Student: Our target is Endonuclease I, a DNA-cutting enzyme, and the binder is a small helical protein of 68 residues. Here are the starting sequences.

Target: MAWPRYANGKARALAKGYRSGLEERIAKELEDAQVPVLYEVDKITYTQPAKVRKYTPDFKLPNGIYVETKGRFLAEDRMKHLLIQEQHPHIDIRFVFSNSKSPITKGSKTTYADWCNKNGFLFADKHIPMDWIFEPQKETPCPKNRTSKTRS
Starting binder: QSELLKKFERLMREAVKSYRNEGSVPPDELKELISMAEALANGSSGNDREYYLFAASEFKKMLKKAEQ

Predicted starting complex, target first:
Amino acid sequence: MAWPRYANGKARALAKGYRSGLEERIAKELEDAQVPVLYEVDKITYTQPAKVRKYTPDFKLPNGIYVETKGRFLAEDRMKHLLIQEQHPHIDIRFVFSNSKSPITKGSKTTYADWCNKNGFLFADKHIPMDWIFEPQKETPCPKNRTSKTRS
Amino acid sequence: QSELLKKFERLMREAVKSYRNEGSVPPDELKELISMAEALANGSSGNDREYYLFAASEFKKMLKKAEQ
């Protein structure tokens, strides 16, 4: 019996339990760097008017940095992260985009990078920068703004 | 446009603060958010259009409840 073949990165990523080809590539890079792959291990609650919402970051680095991978950075995503930033100012969430020079909407002069810079979000393209992985852990003594206490 | 989007994002954060502090959002703020979400939807397509229409719908429900 031949092993299953996958036609594209998304189908291969789903077979391995990842939601996208970008997530699979990031997970492999962490494995190759001998960094524990902490995928979707925490949930973060936040308020969107009239309702409490939950957000699960894609990856947690061992030093407590969360990494969110985005191929498309939609209006709903941007609003979610603004609300989380305001409500959890000590949670460190950073983005890895497929292309941070993409416009936030068709025809916009504002790119994902521009939006992140204006709103104080750190980002990188395609890969987690090694300096994020080796950044010293900076624990807030009382992390009351997070919904999960899981550490590895 | 960019200026409209930035204003909407600011007003959303203000509405969240009002809701968390007071348990409600002032009706005038809801009316403004509805108008802006609909304008942003009209200038958007695909998932973004659906999101703004959904946001407008949610604010309308909140406004209807507040005016009862």

Where on the target does the binder sit?

Tutor: Mostly along the target helix running from Ala75 to Gln87, beside a patch around Pro49 and Ala50. Target Trp115 and Lys118 lie at the edge. The binder uses two helices. On the first, Phe8, Glu9, Met12 and Val16 meet target residues such as Met79, Leu82, Leu83 and Pro49. On the third, Asp48, Tyr51 and Tyr52 gather around target Ala75. Keep in mind that the structures are modelled and every effect on binding is a calculated interface score, with no experiment behind it.

Student: The first round is L5D/K17I/N47V. In the template, Leu5 brushes target Arg78 and Ile104, Lys17 forms a salt bridge with target Glu86, and Asn47 rests on target Leu74. What happens?

Tutor: A large predicted loss, so the template stays. The model finds no reliable placement for this variant, so there are no new contacts to read, and three swaps together leave the cause open.

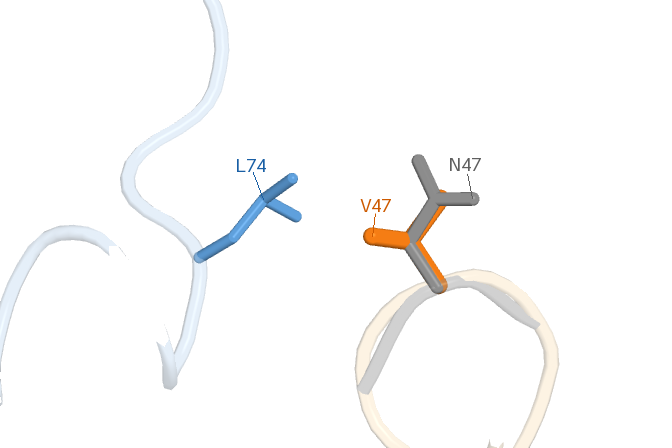
N47V laid onto the earlier design's pose, with the old side chain gray, the new one orange and target Leu74 blue. The close-ups each come from a single predicted structure, whose polar contacts are dashed; a bond that most other predictions lack is treated as absent in the text.

Student: Next is K6D/K17I/R20K/N47S. Lys6 has no steady target contact, Lys17 pairs with target Glu86, Arg20 lies against target Thr47 and Gln87, and Asn47 covers target Leu74.

Tutor: This combination is predicted to be advantageous and becomes the template. Asp6 now forms a salt bridge with target Lys118, as opposite charges can. Ile17 still rests on Glu86 without the charge pairing, while Lys20 and Ser47 keep only light contacts. Tyr19 also reaches target Pro49. The gain belongs to the set, but K17I clearly isn't ruinous in every setting.

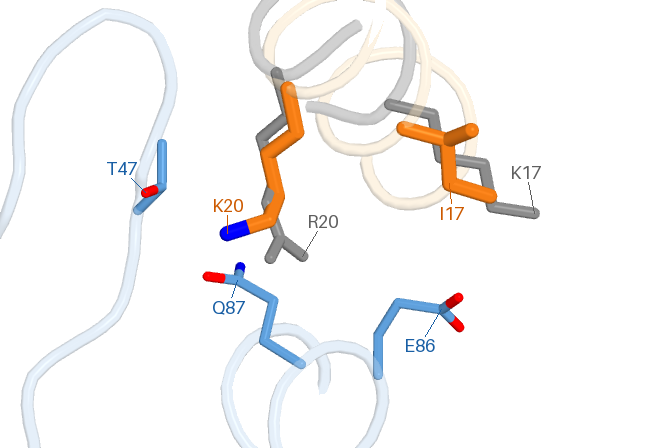
R20K and K17I, near target Thr47, Glu86 and Gln87.

Student: Now R13F/Y19F/D48N. Arg13 lies near target Leu82, Gln85, Glu86 and Asn119. Tyr19 covers target Thr47, Pro49 and Ala50, and the Asp48 side chain hydrogen-bonds to the backbone of target Ala75.

Tutor: The trio is predicted to be severely damaging, and the template is unchanged. No dependable pose comes out. Two of the swaps remove a charge, which may matter near target Glu86 and Ala75, but the round can't separate them.

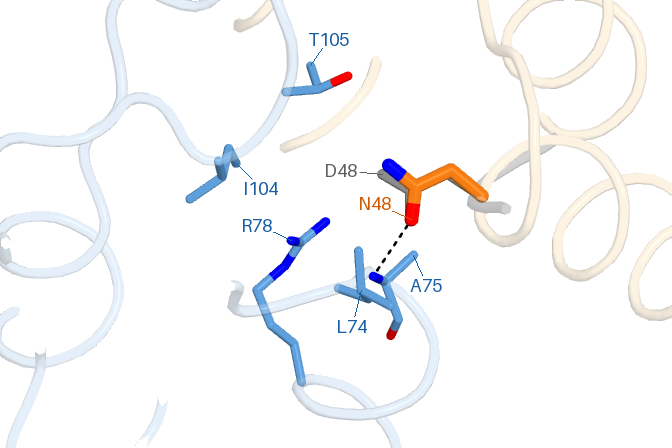
D48N, with target Leu74, Ala75, Arg78, Ile104 and Thr105.

Student: What about D6Q/Y51G/Y52V? Asp6 pairs with target Lys118, Tyr51 spans target Ala75, Glu76 and Met79, and Tyr52 also covers Ala75.

Tutor: Binding is predicted to diminish sharply, so the template holds. The variant has no trustworthy pose. Losing two aromatic rings probably strips away packing surface, though D6Q changes at the same time.

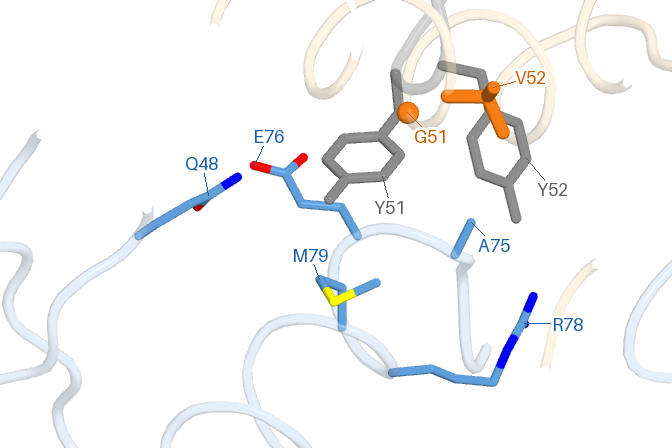
Y51G and Y52V laid onto the earlier design's pose, with target Gln48, Ala75, Glu76, Arg78 and Met79.

Student: Then S2G/R13M/Y19R/D48E. Ser2 grazes target Thr110, and the other three have the contacts we've already described. D48E at least keeps the negative charge.

Tutor: Even so, the prediction is a heavy loss, and the template remains. The model can't settle on where the binder goes. Glu is longer than Asp, so the same charge may not fit the same spot, but with four swaps that's only a possibility.

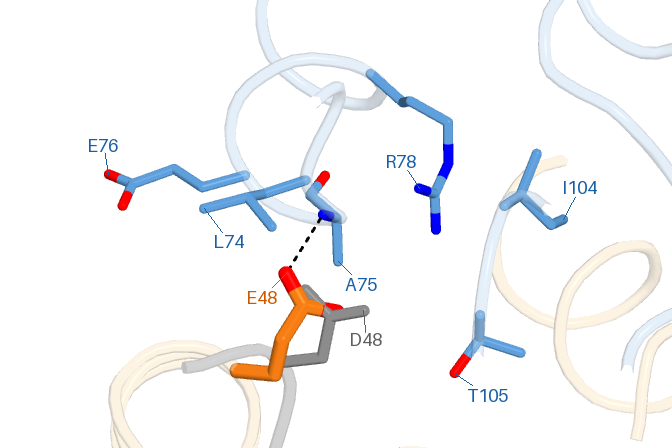
D48E, with target Leu74, Ala75, Glu76, Arg78, Ile104 and Thr105.

Student: R13H/D48L/Y52M comes next, touching Arg13 by target Glu86, and Asp48 and Tyr52 at target Ala75.

Tutor: It is predicted to be very harmful, and the template carries on. Again there is no convincing pose. Leu has no polar group to replace Asp48's hydrogen bond, which may contribute, but the other two swaps could too.

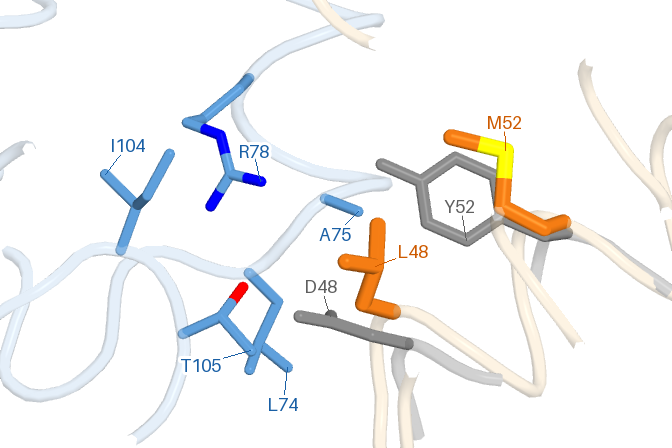
D48L and Y52M laid onto the earlier design's pose, with target Leu74, Ala75, Arg78, Ile104 and Thr105.

Student: And R13G/V16I/Y51S/M62I? Val16 sits against target Pro49, Leu83 and Gln87, and Met62 against Pro49. Arg13 and Tyr51 are as before.

Tutor: A steep predicted loss; the template is kept. The placement is too uncertain to interpret. Gly and Ser are far smaller than Arg and Tyr, so lost side-chain contact is a fair suspicion.

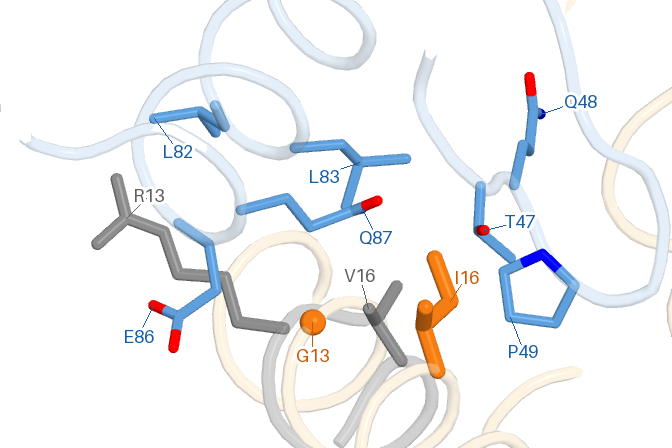
V16I and R13G laid onto the earlier design's pose, with target Thr47, Gln48, Pro49, Leu82, Leu83, Glu86 and Gln87.

Student: Try L5E/E9K/R13A/M62W. Glu9 rests on target Leu82 and hydrogen-bonds to target Trp115. Leu5, Arg13 and Met62 keep their earlier contacts.

Tutor: This set is predicted to be strongly damaging and isn't adopted. No pose can be relied on. E9K reverses the charge beside Trp115, which may cost that hydrogen bond, but it isn't tested alone.

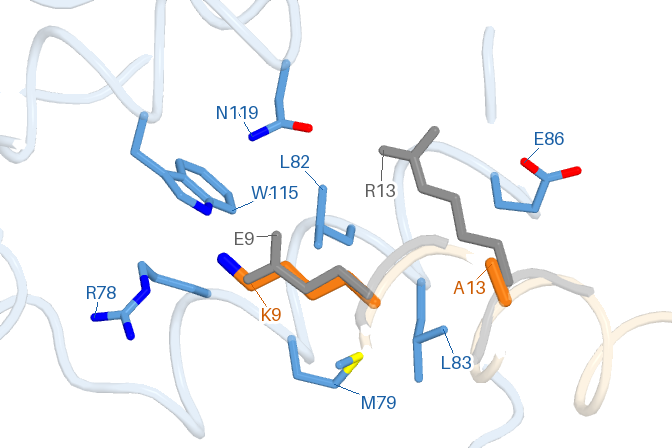
E9K and R13A laid onto the earlier design's pose, with target Arg78, Met79, Leu82, Leu83, Glu86, Trp115 and Asn119.

Student: The next round is D6A/I17L/M62I, at the positions facing target Lys118, Glu86 and Pro49.

Tutor: A predicted loss, clear but not among the largest, so the template stays. Here the pose survives. Ala6 only skims Lys118, Leu17 has a lighter touch on Glu86, and Ile62 makes slight contact with Pro49 and Ala50. Tyr19 also lets go of Pro49. Ala carries no charge to pair with Lys118, which likely accounts for part of the loss.

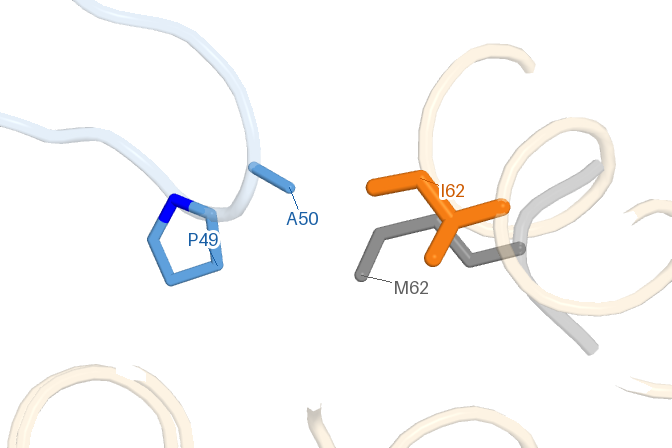
M62I, beside target Pro49 and Ala50.

Student: F59D is a single swap. Phe59 has no steady contact with the target, so does it matter?

Tutor: It does: a predicted gain, and the new template. Asp59 doesn't touch the target either, so direct contacts don't explain the benefit. Because it is the only swap, though, the gain is its own.

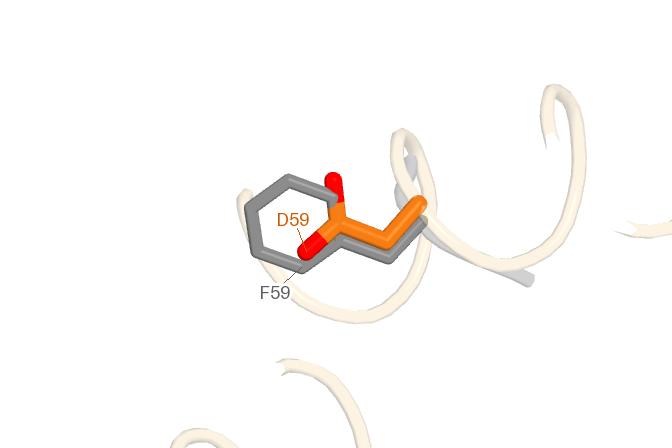
F59D, with no target residue close enough to be drawn.

Student: Now F8W/A15W/Y51V. Phe8 lies on target Met79, Ala15 brushes target Pro49, and Tyr51 still covers target Ala75, Glu76 and Met79.

Tutor: Binding is predicted to fall a long way, and the template is retained. The model offers no firm pose. Trp is much bulkier than Ala and may crowd the space near Pro49, while Y51V removes a ring; either could be involved.

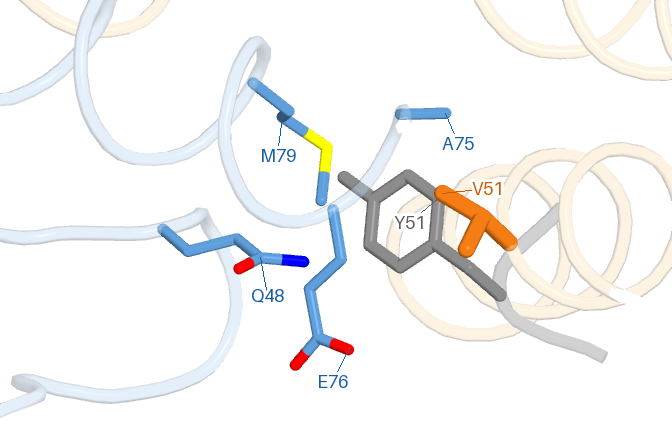
Y51V, with target Gln48, Ala75, Glu76 and Met79.

Student: What of D6M/E9F/K20L/D48V? Asp6 pairs with target Lys118, Glu9 touches target Met79, Leu82 and Trp115, Lys20 rests on target Gln87, and Asp48 bonds to the backbone of target Ala75.

Tutor: Predicted to be badly harmful, so nothing carries forward. The binder has no believable placement. All four swaps replace a charged side chain with a greasy one, so lost polar contacts are the likely theme, without singling out a position.

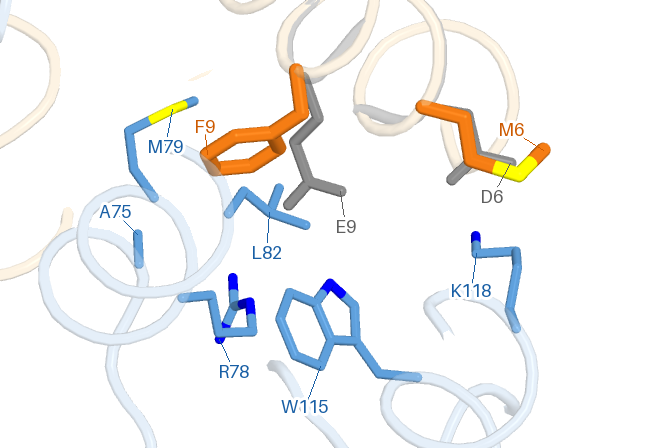
E9F and D6M laid onto the earlier design's pose, with target Ala75, Arg78, Met79, Leu82, Trp115 and Lys118.

Student: D6K/E9R/V16I/Y19K keeps more charge. Asp6 and Glu9 are as before, Val16 meets target Pro49, Leu83 and Gln87, and Tyr19 meets target Thr47, Pro49 and Ala50.

Tutor: Yet it too brings a large predicted loss, and the template stands. The pose is unresolved. Reversing the charge at Glu9 may hurt, as may trading Tyr19's ring for Lys, but the round leaves them tangled.

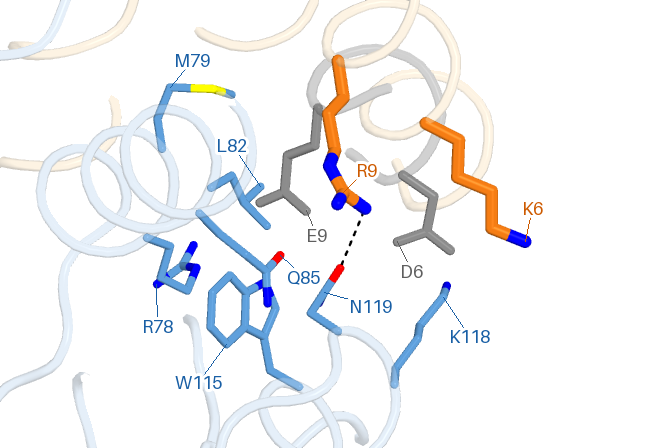
E9R and D6K, with target Arg78, Met79, Leu82, Gln85, Trp115, Lys118 and Asn119.

Student: Next, L5F/D6M/I17E/K20L. Leu5 skims target Arg78 and Ile104, Asp6 pairs with Lys118, Ile17 rests on Glu86, and Lys20 on Gln87.

Tutor: The prediction is strongly unfavorable, and the template is untouched. No clear pose emerges. Glu17 would place a negative charge near target Glu86, and like charges repel; that is a plausible part of the trouble.

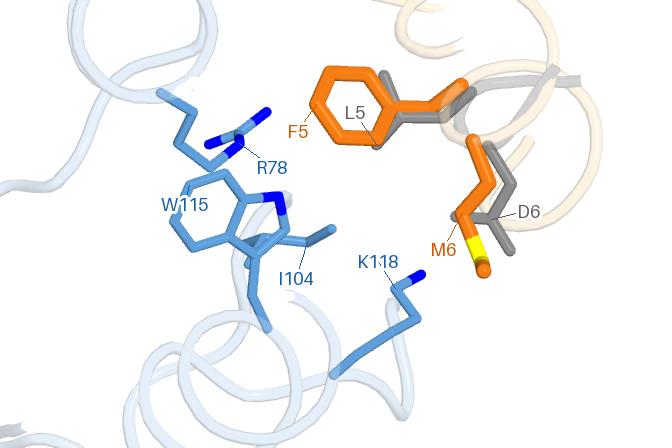
L5F and D6M laid onto the earlier design's pose, with target Arg78, Ile104, Trp115 and Lys118.

Student: Y51S now comes alone. Tyr51 covers target Ala75, Glu76 and Met79.

Tutor: Alone, it is predicted to be severely damaging, and the template doesn't change. Ser51 keeps only Glu76. Tyr52 picks up Met79, but Glu9 loses Met79 and Lys20 loses Gln87. Ser is small and has no ring, so it probably can't fill Tyr's place.

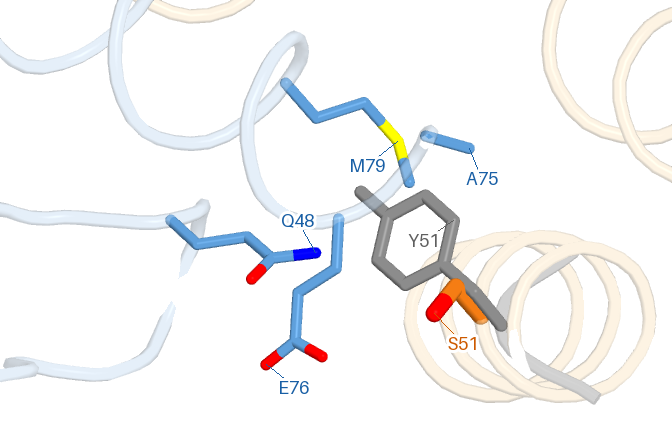
Y51S, with target Gln48, Ala75, Glu76 and Met79.

Student: Then L5D/D6K/K20R. Leu5 grazes target Arg78 and Ile104, Asp6 has its salt bridge with Lys118, and Lys20 lies on Gln87.

Tutor: A large predicted gain, and the new template. Arg20 forms a salt bridge with target Glu86 and hydrogen-bonds to its backbone. Gln1 settles on target Ile104, and its own backbone bonds to target Ser108 and Thr110. There are costs: Lys6 now sits near the like-charged Lys118, Tyr19 leaves Thr47, and Glu58 loses a salt bridge with target Lys51. The new Arg20 pairing probably helps, but credit is shared.

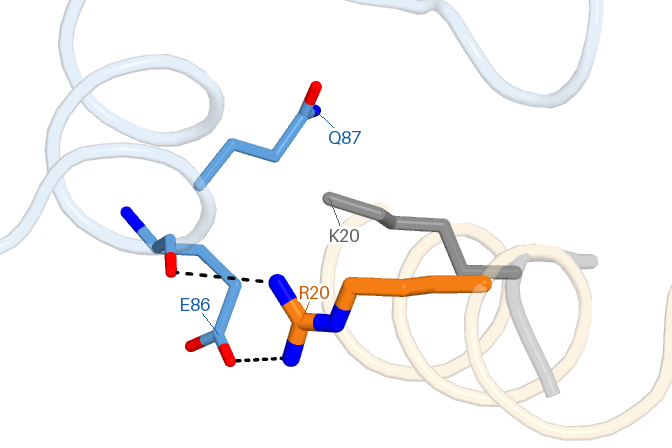
K20R, with target Glu86 and Gln87.

Student: And R13V/D48A/A55E? Arg13 now has a salt bridge with target Glu86 and hydrogen bonds to Gln85 and the backbone of Leu82. Asp48 holds the backbone of Ala75, and Ala55 brushes target Gln48.

Tutor: It is predicted to diminish binding greatly, so the template is kept. The pose is lost. Neither Val nor Ala can replace the charged contacts of Arg13 and Asp48, a likely factor, though A55E may add to it.

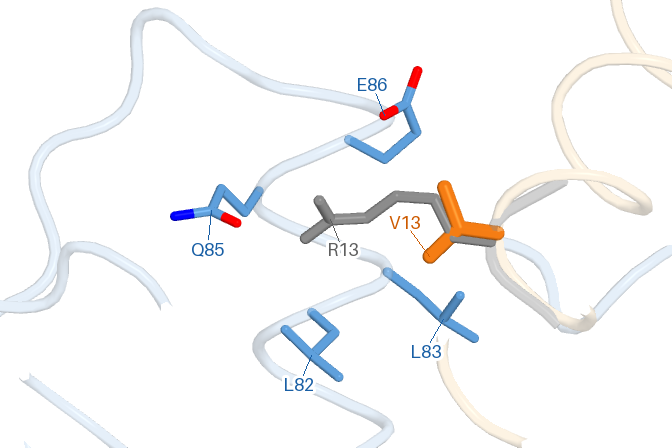
R13V laid onto the earlier design's pose, with target Leu82, Leu83, Gln85 and Glu86.

Student: So which design finishes best?

Tutor: The template from the L5D/D6K/K20R round, with a large predicted gain over the start. It differs from the start by L5D, K17I, N47S and F59D; positions 6 and 20 have returned to Lys and Arg.

Final binder: QSELDKKFERLMREAVISYRNEGSVPPDELKELISMAEALANGSSGSDREYYLFAASEDKKMLKKAEQ

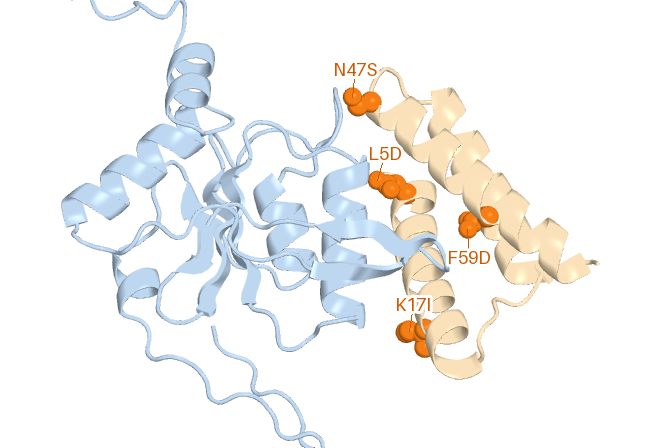
The whole final complex, target pale blue and binder pale orange, with side chains that differ from the start as orange spheres.

Student: What does this target want from a binder?

Tutor: The predictions favor an aromatic residue at 51 above all: Y51S fails alone, and Gly and Val fail in combinations. Tyr52 covers target Ala75 too, and both its replacements sit in failed sets.

They also favor polar anchors around the target helix: Asp48 for the backbone of Ala75, Glu9 for Trp115, and Arg13 and Arg20 for Glu86. Every replacement tried at 9, 13 or 48 falls in a losing set, always with company, so caution there is sensible rather than proven. At 20, Lys is workable, but the best design has Arg.

Around target Pro49, keep Met12, Val16, Tyr19 and Met62, a mostly greasy group. Swaps at 16, 19 and 62 appear only in losing sets; Met12 is never tested.

Position 6 is more forgiving: Asp and Lys both occur in improved designs, so a salt bridge with Lys118 looks optional. Position 17 accepts Ile, while Glu there risks repelling target Glu86. Finally, look beyond the contacts: F59D helps without touching the target.